The target was a DUF3221 domain-containing protein from Flavobacteriaceae.

Target sequence: MKAKLIIIAIAFLSLTSFTTTETLVVSGVYKGVVEYDYVFAVAEEGAKENMLFQYVSEEALESFDLESDDYVGSQFTVTYEKTTEMSEDEEGNEIEIQVLTITGLELND

Starting antibody Fv, numbered sequentially along each chain: VH: EVQLVQSGAEVKKPGASVKVSCKASGYTSTFRFVHWVRQAPGQGLEWIGGIAPRDGDTIYRRKFQGRVTMTADTSTSTVYMELSSLRSEDTAVYYCARVRQRYLAYWGQGTLVTVSS VL: DVQVTQSPSSLSASVGDRVTITCRSSQSLHGPPAIYFLSWYLHKPGKAPQLLIYEASKRASGVPDRFSGSGSGTDFTLTISSLQPEDFATYYCMQLSSGQSTFGQGTKVEIK

Folding the sequences together gives this model.
């Protein structure tokens, strides 16, 4: 496994971080998991780009189990939350990271 | 229901190799890592390494580098761990465990490997 | 490589006791570029390990409310608020990563 990863911080760091949340929707083709991220190919103005989601809610997995190979290649409407968190790079500098959590899935025709 | 079924117990001489299999049923993901973990008598759990079945990518604990080889056969939903140059301290119960999301969710029943003269 | 160290290595307790087990990592488990996941497992002889807590503080499905996890960065805690007879076992923390993963040494919880 190659360790090129988005950092996931699910901890109470209330003194040193802030969290903002946006609810968004995108349509894309599920490509499976790379390392720990769920990957969707999303068409954006005629180009296809991979969009990486760090988490999927239990409710969404109950509807469509993205942990299974069965849905690779399927097109979904993806409802997700974007959370901005503060973290540190390897040198100790403060940086912002984006964490994307899938909260809803609808299978498209 | 997800089940991981491992091959049976083995008795080996020092210097030999052992190959343990782990077959998944009920649910298969070729992109999630399958990890191998062992417990020697009187010792704690020890992570050995893991394999992503789809592409065959492996990560081995540095202690085992050069002695362990993990392979996968996605057509049979089976992964294998081979440990070579066996020593008496390799006597242990070996577990396969499969990642779901961010944790080791499903575990095999364990395979006892005994290394003795 | 990240190491995780548990304490104590063993403890004796009675049914109804509050039990606290700690896990300390040699590096922060928060921050780029690596992803580290801290989880807690219960292990009884003759059985496979059982997940209790994932992502430091989330209870796995079916795990009783008396188990809780907390902590971040380098210091993590598993708490059993009221020990039950079935809770006598060995407990392990584990950092799972895309690189080298590691179990703590284990904490054996024995009946007093």
């Amino acid at each position: 496994m190659k360790a090129k990863l988005i950092i996931i911080a699910i901890a109470f760091l209330s003194l040193t971080s802030f969290t903002t949340t946006e609810t968004l929707v995108v349509s894309g083709v599920y490509k499976g998991v790379v390392e720990y991220d769920y990957v969707f190919a999303v068409a954006e103005e005629g180009a296809k780009e991979n969009m990486l989601f760090q988490y999927v809610s239990e409710e969404a997995l109950e509807s469509f189990d993205l942990e299974s190979d069965d849905y690779v290649g399927s097109q979904f409407t993806v409802t997700y939350e974007k959370t901005t968190e503060m973290s540190e790079d390897e040198e100790g500098n403060e940086i912002e990271i984006q964490v994307l959590t899938i909260t809803g899935l609808e299978l498209n025709d | 229901e997800v089940q991981l079924v491992q091959s049976g117990a083995e008795v080996k001489k020092p210097g030999a190799s052992v190959k343990v299999s782990c077959k998944a049923s009920g649910y298969t993901s070729t992109f999630r890592f399958v990890h191998w973990v062992r417990q020697a008598p009187g010792q704690g759990l020890e992570w050995i390494g893991g394999i992503a079945p789809r592409d065959g990518d492996t990560i081995y604990r540095r202690k085992f580098q050069g002695r362990v080889t993990m392979t996968a056969d996605t057509s049979t939903s089976t992964v294998y761990m081979e440990l070579s140059s066996l020593r008496s301290e390799d006597t242990a119960v070996y577990y396969c465990a499969r990642v779901r999301q961010r944790y080791l969710a499903y575990w095999g029943q364990g395979t006892l490997v005994t290394v003795s003269s | 490589d990240v190491q995780v160290t548990q304490s104590p290595s063993s403890l004796s307790a009675s049914v109804g006791d509050r039990v606290t087990i700690t896990c300390r990592s040699s590096q922060s488990l928060h921050g780029p570029p690596a992803i580290y996941f801290l989880s807690w497992y219960l292990h009884k002889p003759g059985k496979a390990p059982q997940l209790l807590i994932y992502e430091a503080s989330k209870r796995a499905s079916g795990v009783p409310d008396r188990f809780s996890g907390s902590g971040s960065g380098t210091d993590f805690t598993l708490t059993i608020s009221s020990l039950q007879p079935e809770d006598f076992a060995t407990y392990y923390c584990m950092q799972l990563s895309s690189g080298q993963s590691t179990f703590g040494q284990g904490t054996k919880v024995e009946i007093k």

All structures and outcomes here were computed rather than measured, and real binding may differ.

Trial 1 put tyrosine in place of VH Phe31, phenylalanine in place of VH Arg32 and asparagine in place of VH Gln101. Predicted binding was far weaker, so the starting design remained the template. Arg32 had formed a salt bridge with target Glu67, and Gln101 a hydrogen bond with target Glu58. The variant could not be placed reliably, leaving the cause unresolved.

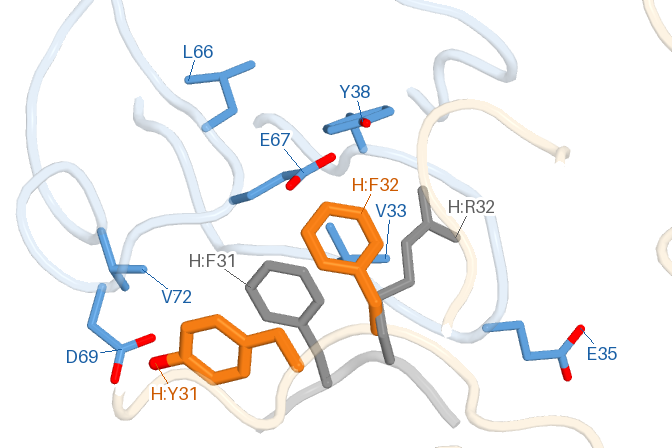
Substitutions at VH 31 and 32 near target Val33 and Glu67, with old side chains gray, new ones orange and target residues blue. Dashes in these pictures mark polar contacts in a single prediction; the text follows the consensus of the predictions, so the two can differ.

Trial 2 put serine in place of VL Gly31, isoleucine in place of VL Pro32 and glycine in place of VL Phe37. The predicted effect was positive, and this became the template. The binder shifted: whereas proline had touched target Glu88 and Ile95, isoleucine lay against target Gln54 and Val99. Target Tyr36 lost its contact with VL Phe37 but gained VH Phe33 and His35, suggesting that removing one ring allowed a different fit.

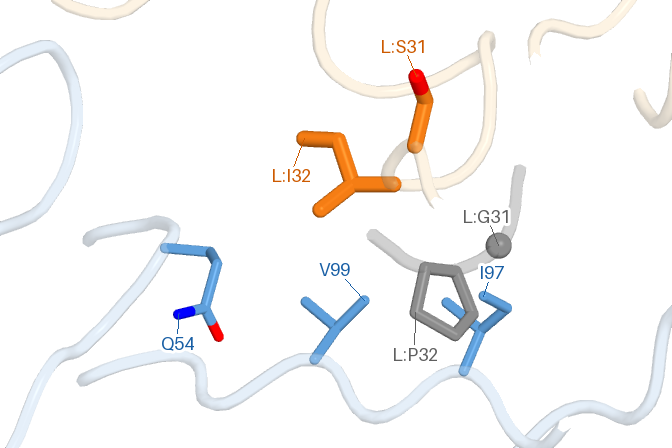
Substitutions at VL 31 and 32, superimposed near target Gln54 and Val99.

Trial 3 placed leucine, glutamine and arginine in place of VL Tyr54, Glu55 and Gly99, respectively. The set was computed to be unfavorable and was dropped. Tyr54 and Glu55 had hydrogen-bonded to target Glu58 and Tyr55. Their replacements did not, and arginine's contact with target Tyr36 apparently failed to compensate.

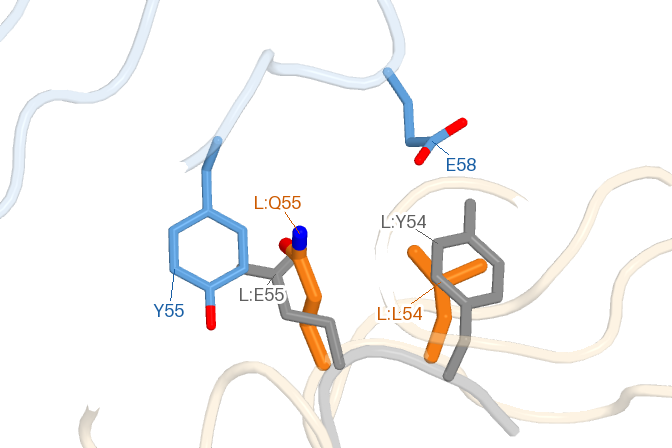
Substitutions at VL 54 and 55 near target Tyr55 and Glu58.

Trial 4, with valine in place of VH His35 and tyrosine in place of VH Gln101, gave a far poorer predicted binder. His35 had hydrogen-bonded to target Tyr36, and Gln101 to target Tyr38 and the Val56 backbone. No dependable structure emerged, but valine's side chain cannot hydrogen-bond, and tyrosine may have fitted glutamine's site badly.

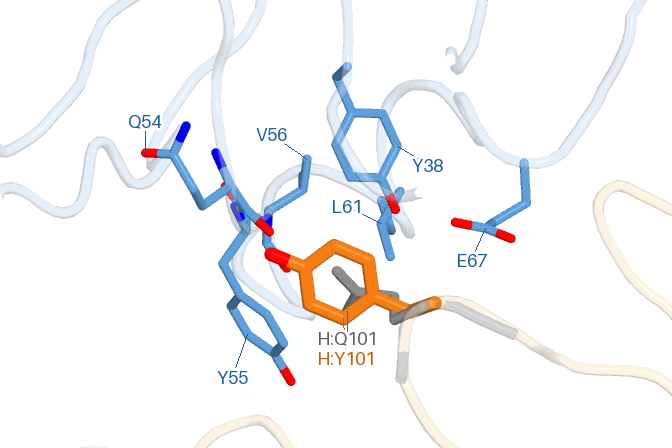
Tyrosine in place of VH Gln101, superimposed near target Tyr38 and Val56.

Trial 5 put arginine in place of VH Phe31, lysine in place of VH Asp57 and leucine in place of VL Pro33. These were predicted to stabilize the complex and entered the template. Arginine kept the contacts with target Gly32 and Val33 while adding a salt bridge to Asp69. Lysine paired with target Glu35, where aspartate had had no steady partner, and leucine preserved contact with target Val99. Positive charge plausibly suited this acidic surface.

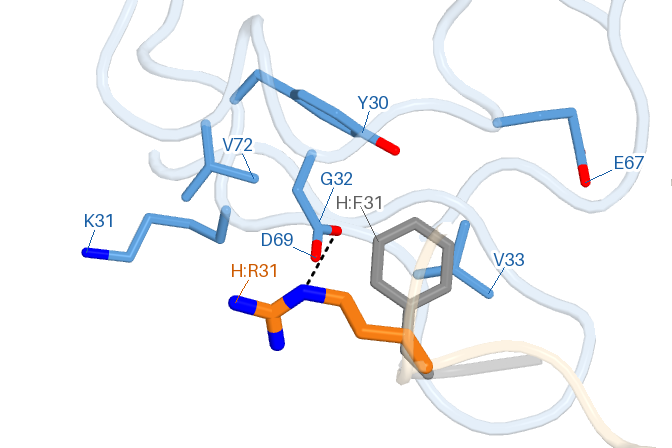
Arginine in place of VH Phe31 near target Val33 and Asp69.

Trial 6 used valine in place of VH Tyr27 and phenylalanine in place of both VH Tyr103 and VL Tyr36. Predicted binding was about the same, and the template stood. The VH tyrosines had only grazed the target. VL Phe36 still touched target Tyr55 but lacked the hydrogen bond to Thr101, a loss perhaps offset by new VH backbone bonds to target Asp69.

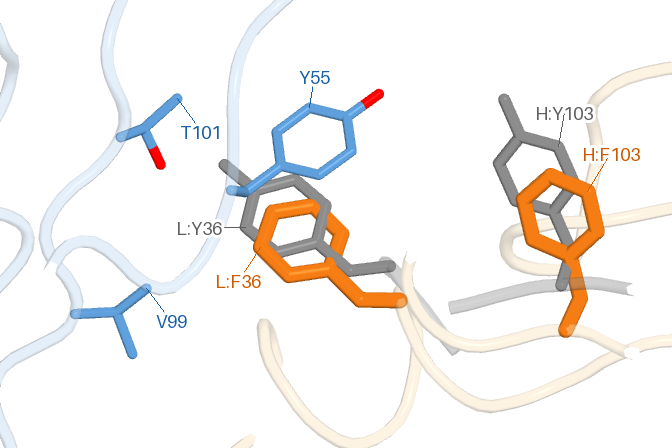
Substitutions at VL 36 and VH 103 near target Tyr55 and Thr101.

Trial 7 put isoleucine in place of VH Val34, leucine in place of VL His30 and asparagine in place of VL Tyr36. The predicted effect was strongly negative. Of the original residues, only the tyrosine had substantial contacts, with target Tyr55 and Thr101. The variant's placement was too uncertain to explain the decline.

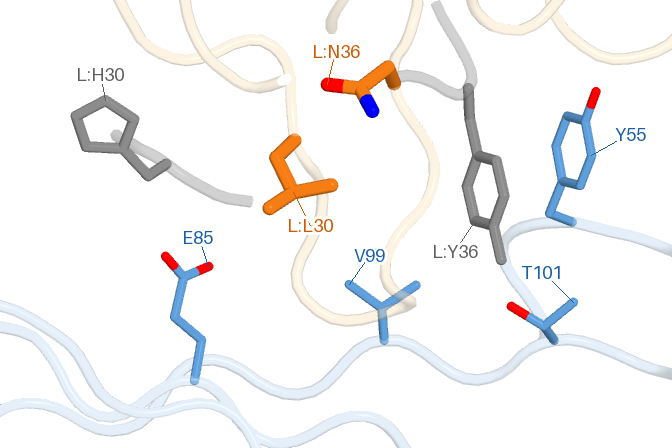
Substitutions at VL 30 and 36, superimposed near target Tyr55 and Glu85.

Trial 8, with glutamine in place of VH Phe33, glycine in place of VH Arg100 and aspartate in place of VL Leu96, was predicted to destabilize the complex greatly. Phe33 and Leu96 had rested against target Tyr36, and Arg100 had paired with target Asp65. The new geometry was unreliable, but losing nonpolar contacts while becoming more negative probably suited this target poorly.

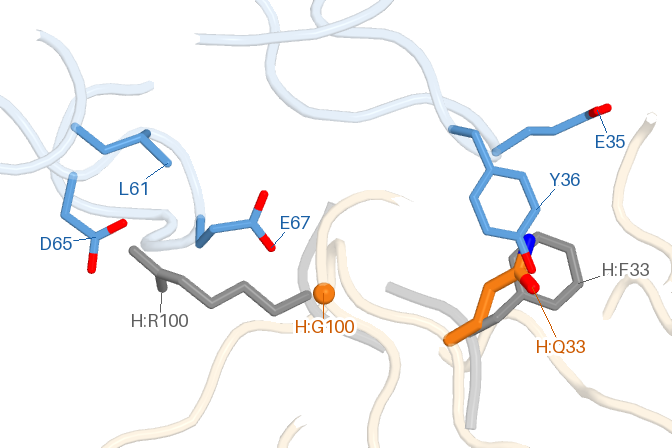
Substitutions at VH 33 and 100, superimposed near target Tyr36 and Asp65.

Trial 9 put glycine in place of VH Arg31, isoleucine in place of VL His30 and leucine in place of VL Tyr36. The predicted effect was neutral, leaving the template unchanged. Glycine gave up the salt bridge to target Asp69 but formed a backbone hydrogen bond with target Glu35, possibly compensating through its flexibility. Leucine maintained contact with target Tyr55.

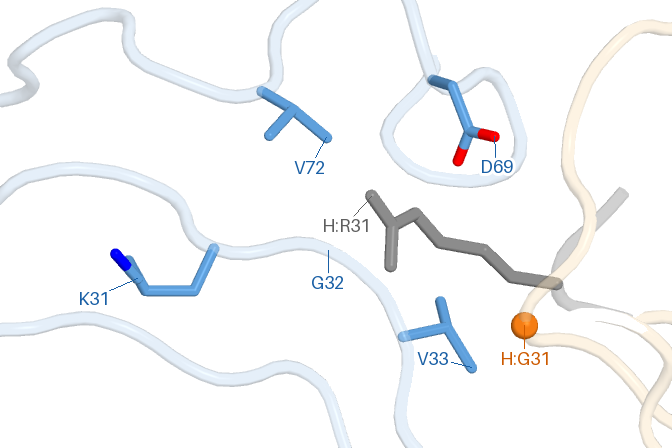
Glycine in place of VH Arg31 near target Val33 and Asp69.

Trial 10 used phenylalanine in place of VH Gln101, glutamate in place of VL Tyr54 and methionine in place of VL Leu96. Predicted binding was much weaker, with no trustworthy arrangement of the complex. Phenylalanine could not supply glutamine's side-chain hydrogen bonds, and glutamate may have repelled target Glu58, the tyrosine's former partner.

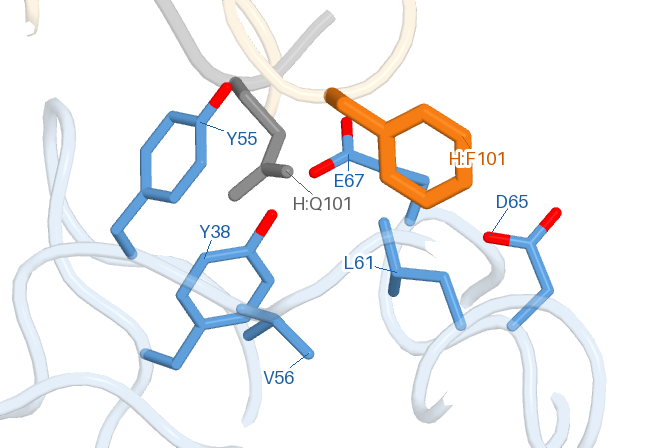
Phenylalanine in place of VH Gln101, superimposed near target Tyr38 and Val56.

Trial 11 put histidine in place of VH Thr30, Arg32 and Arg102. This was computed to be highly unfavorable. His32 and His102 still touched the target, but the arginines' salt bridges to target Glu67 and Asp37 disappeared, as did the bond from VH Gln101 to target Tyr38. Shorter and mostly uncharged, histidine probably could not sustain this polar network.

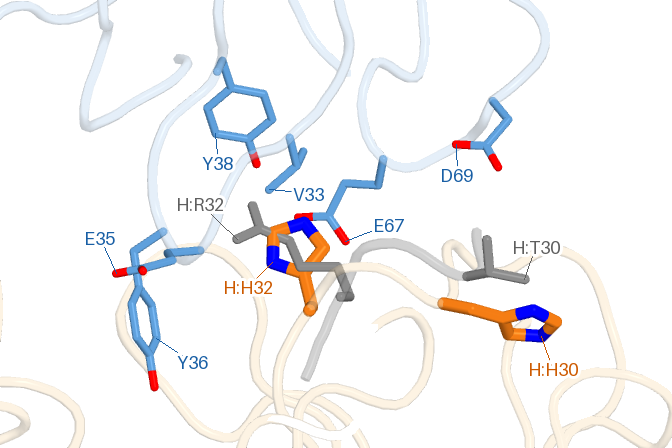
Substitutions at VH 30 and 32 near target Glu67 and Asp69.

Trial 12, with leucine in place of VH Phe33 and lysine in place of VL Tyr54, yielded a poorer predicted binder. Leucine kept contact with target Tyr36 but not Glu35, against which VH Lys57 also stopped packing. The new lysine formed a salt bridge with target Glu58, showing that an added charge pair did not guarantee improvement.

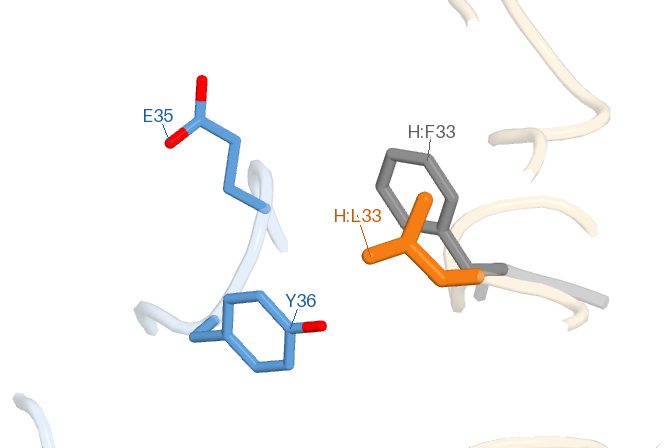
Leucine in place of VH Phe33 near target Glu35 and Tyr36.

Trial 13 put valine in place of VH Arg32 and phenylalanine in place of VL Leu29. Predicted binding was stronger, and both joined the template. Valine simply lay against target Glu67, surrendering arginine's salt bridge and hydrogen bonds. However, VH Ser29 and Thr30 gained hydrogen bonds to the target's Glu67 backbone and Asp69, so the smaller residue may have let its loop settle. VL 29 made no lasting target contact in either form, though an indirect contribution remained possible.

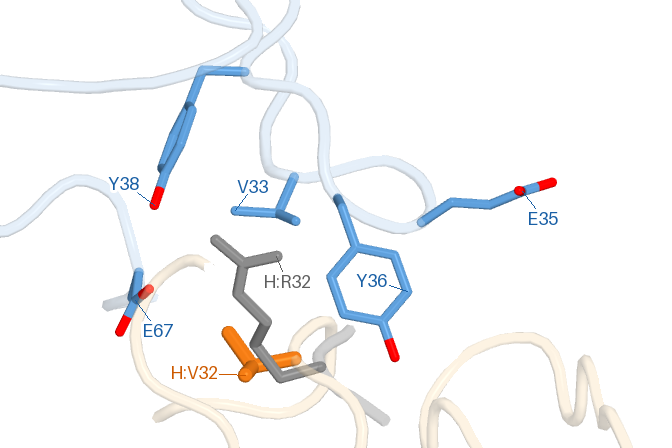
Valine in place of VH Arg32 near target Tyr38 and Glu67.

Trial 14 used arginine in place of VH Val32, tyrosine in place of VH Phe33 and leucine in place of VL His30. The predicted effect was negative. Arginine recovered its bonds to target Tyr38 and Glu67, and leucine reached target Ile97 and Val99. Yet VH Thr30 lost its bonds to target Asp69, consistent with a trade-off between a long side chain at VH 32 and its neighbors' contacts.

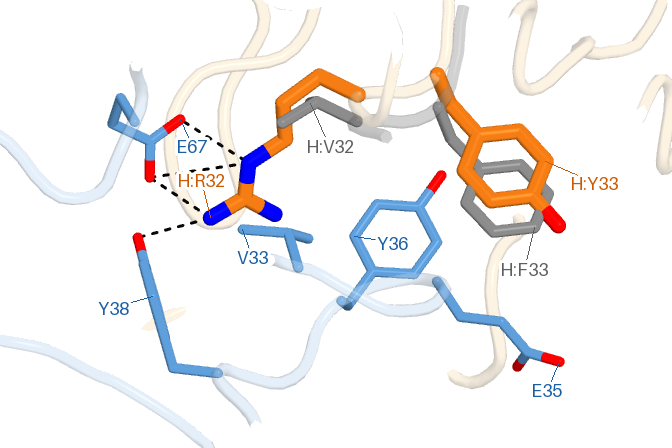
Substitutions at VH 32 and 33 near target Tyr36 and Glu67.

Trial 15 put lysine, threonine and tyrosine in place of VH Thr28, Arg31 and Arg98, respectively. The combination was predicted to destabilize the complex. Salt bridges to target Asp69 and Glu67 were lost with the arginines, a likely cost, while lysine bonded to target Asp69 only through the backbone.

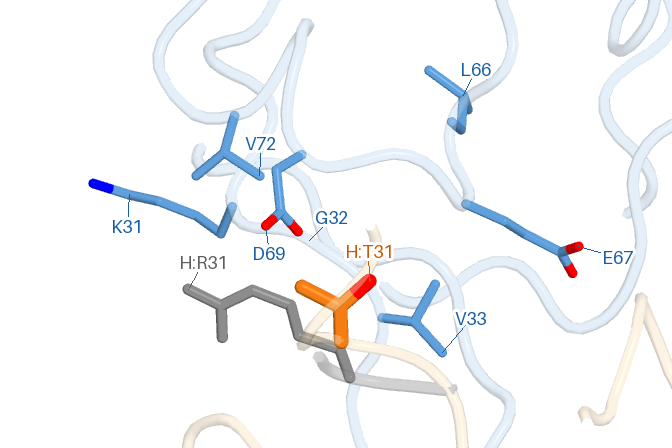
Threonine in place of VH Arg31 near target Val33 and Asp69.

Trial 16, with glutamate, leucine and tyrosine in place of VH Thr28, Val99 and Arg102, respectively, was computed to be very unfavorable. Val99 had touched target Tyr36, while Arg102 had engaged target Asp37 and the Gln54 backbone. The variant's position was uncertain, but adding an acid and removing a base may have worsened the charge match.

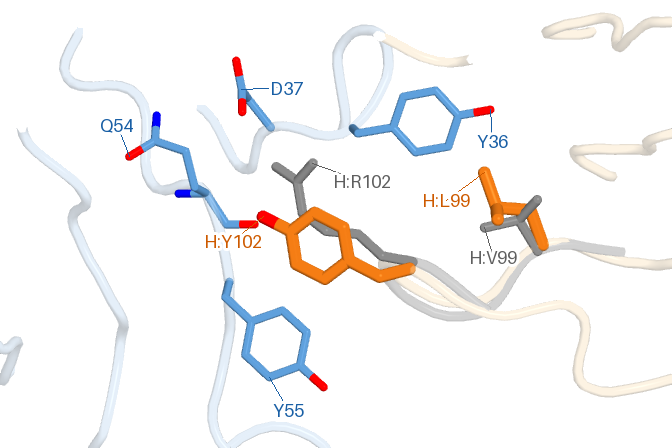
Substitutions at VH 99 and 102, superimposed near target Tyr36 and Asp37.

Trial 17 put serine in place of VH Arg31, tyrosine in place of VH Phe33 and asparagine in place of VL Tyr36. Predicted binding was weaker. Serine retained only the contact with target Val33, asparagine lost target Thr101, and VH Gln101 lost target Tyr38. A new hydrogen bond from VH Tyr33 to target Glu35 apparently did not make up the difference.

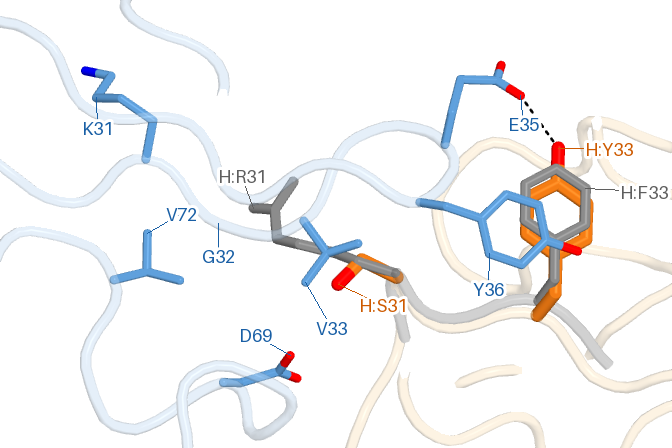
Substitutions at VH 31 and 33 near target Val33 and Glu35.

The best design combined the substitutions of trials 2, 5 and 13. It was a far better predicted binder than the start, with a confidently modeled interface.

Final sequence: VH: EVQLVQSGAEVKKPGASVKVSCKASGYTSTRVFVHWVRQAPGQGLEWIGGIAPRDGKTIYRRKFQGRVTMTADTSTSTVYMELSSLRSEDTAVYYCARVRQRYLAYWGQGTLVTVSS VL: DVQVTQSPSSLSASVGDRVTITCRSSQSFHSILAIYGLSWYLHKPGKAPQLLIYEASKRASGVPDRFSGSGSGTDFTLTISSLQPEDFATYYCMQLSSGQSTFGQGTKVEIK

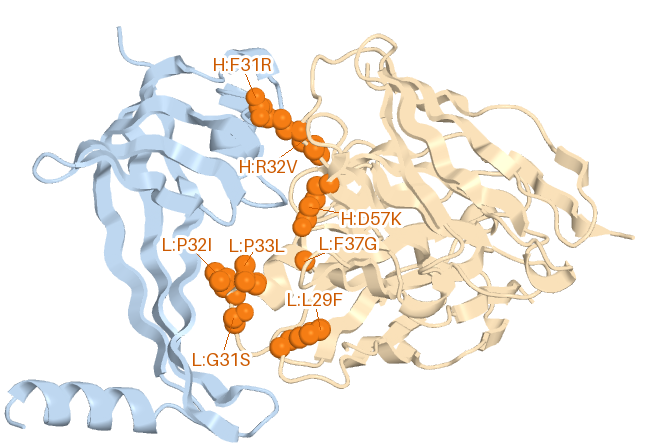
The final complex, with the target pale blue, the binder pale orange and side chains differing from the start as orange spheres.

Overall, the predictions favored basic side chains facing the target's acids: VH Arg31 at Asp69, VH Lys57 at Glu35, VH Arg98 at Glu67, VH Arg100 at Glu58 and Glu67, and VH Arg102 at Asp37. Around target Tyr36, they favored nonpolar VH Phe33, VH Val99 and VL Leu96, with a hydrogen bond from VH His35. Glutamine at VH 101 linked target Tyr38 and Val56, and every variant replacing it fared far worse. Aliphatic residues at VL 32 and 33 covered target Val99, while VL Tyr36 and Glu55 met target Tyr55.

The predictions generally disfavored adding acids, making the nonpolar contacts around target Tyr36 polar, or removing the arginines at VH 98, 100 and 102. Arginine was not needed everywhere, however: compact valine served at VH 32, and glycine was tolerated at VH 31 in one combination. Because substitutions always came in groups, these preferences for individual positions remained inferences.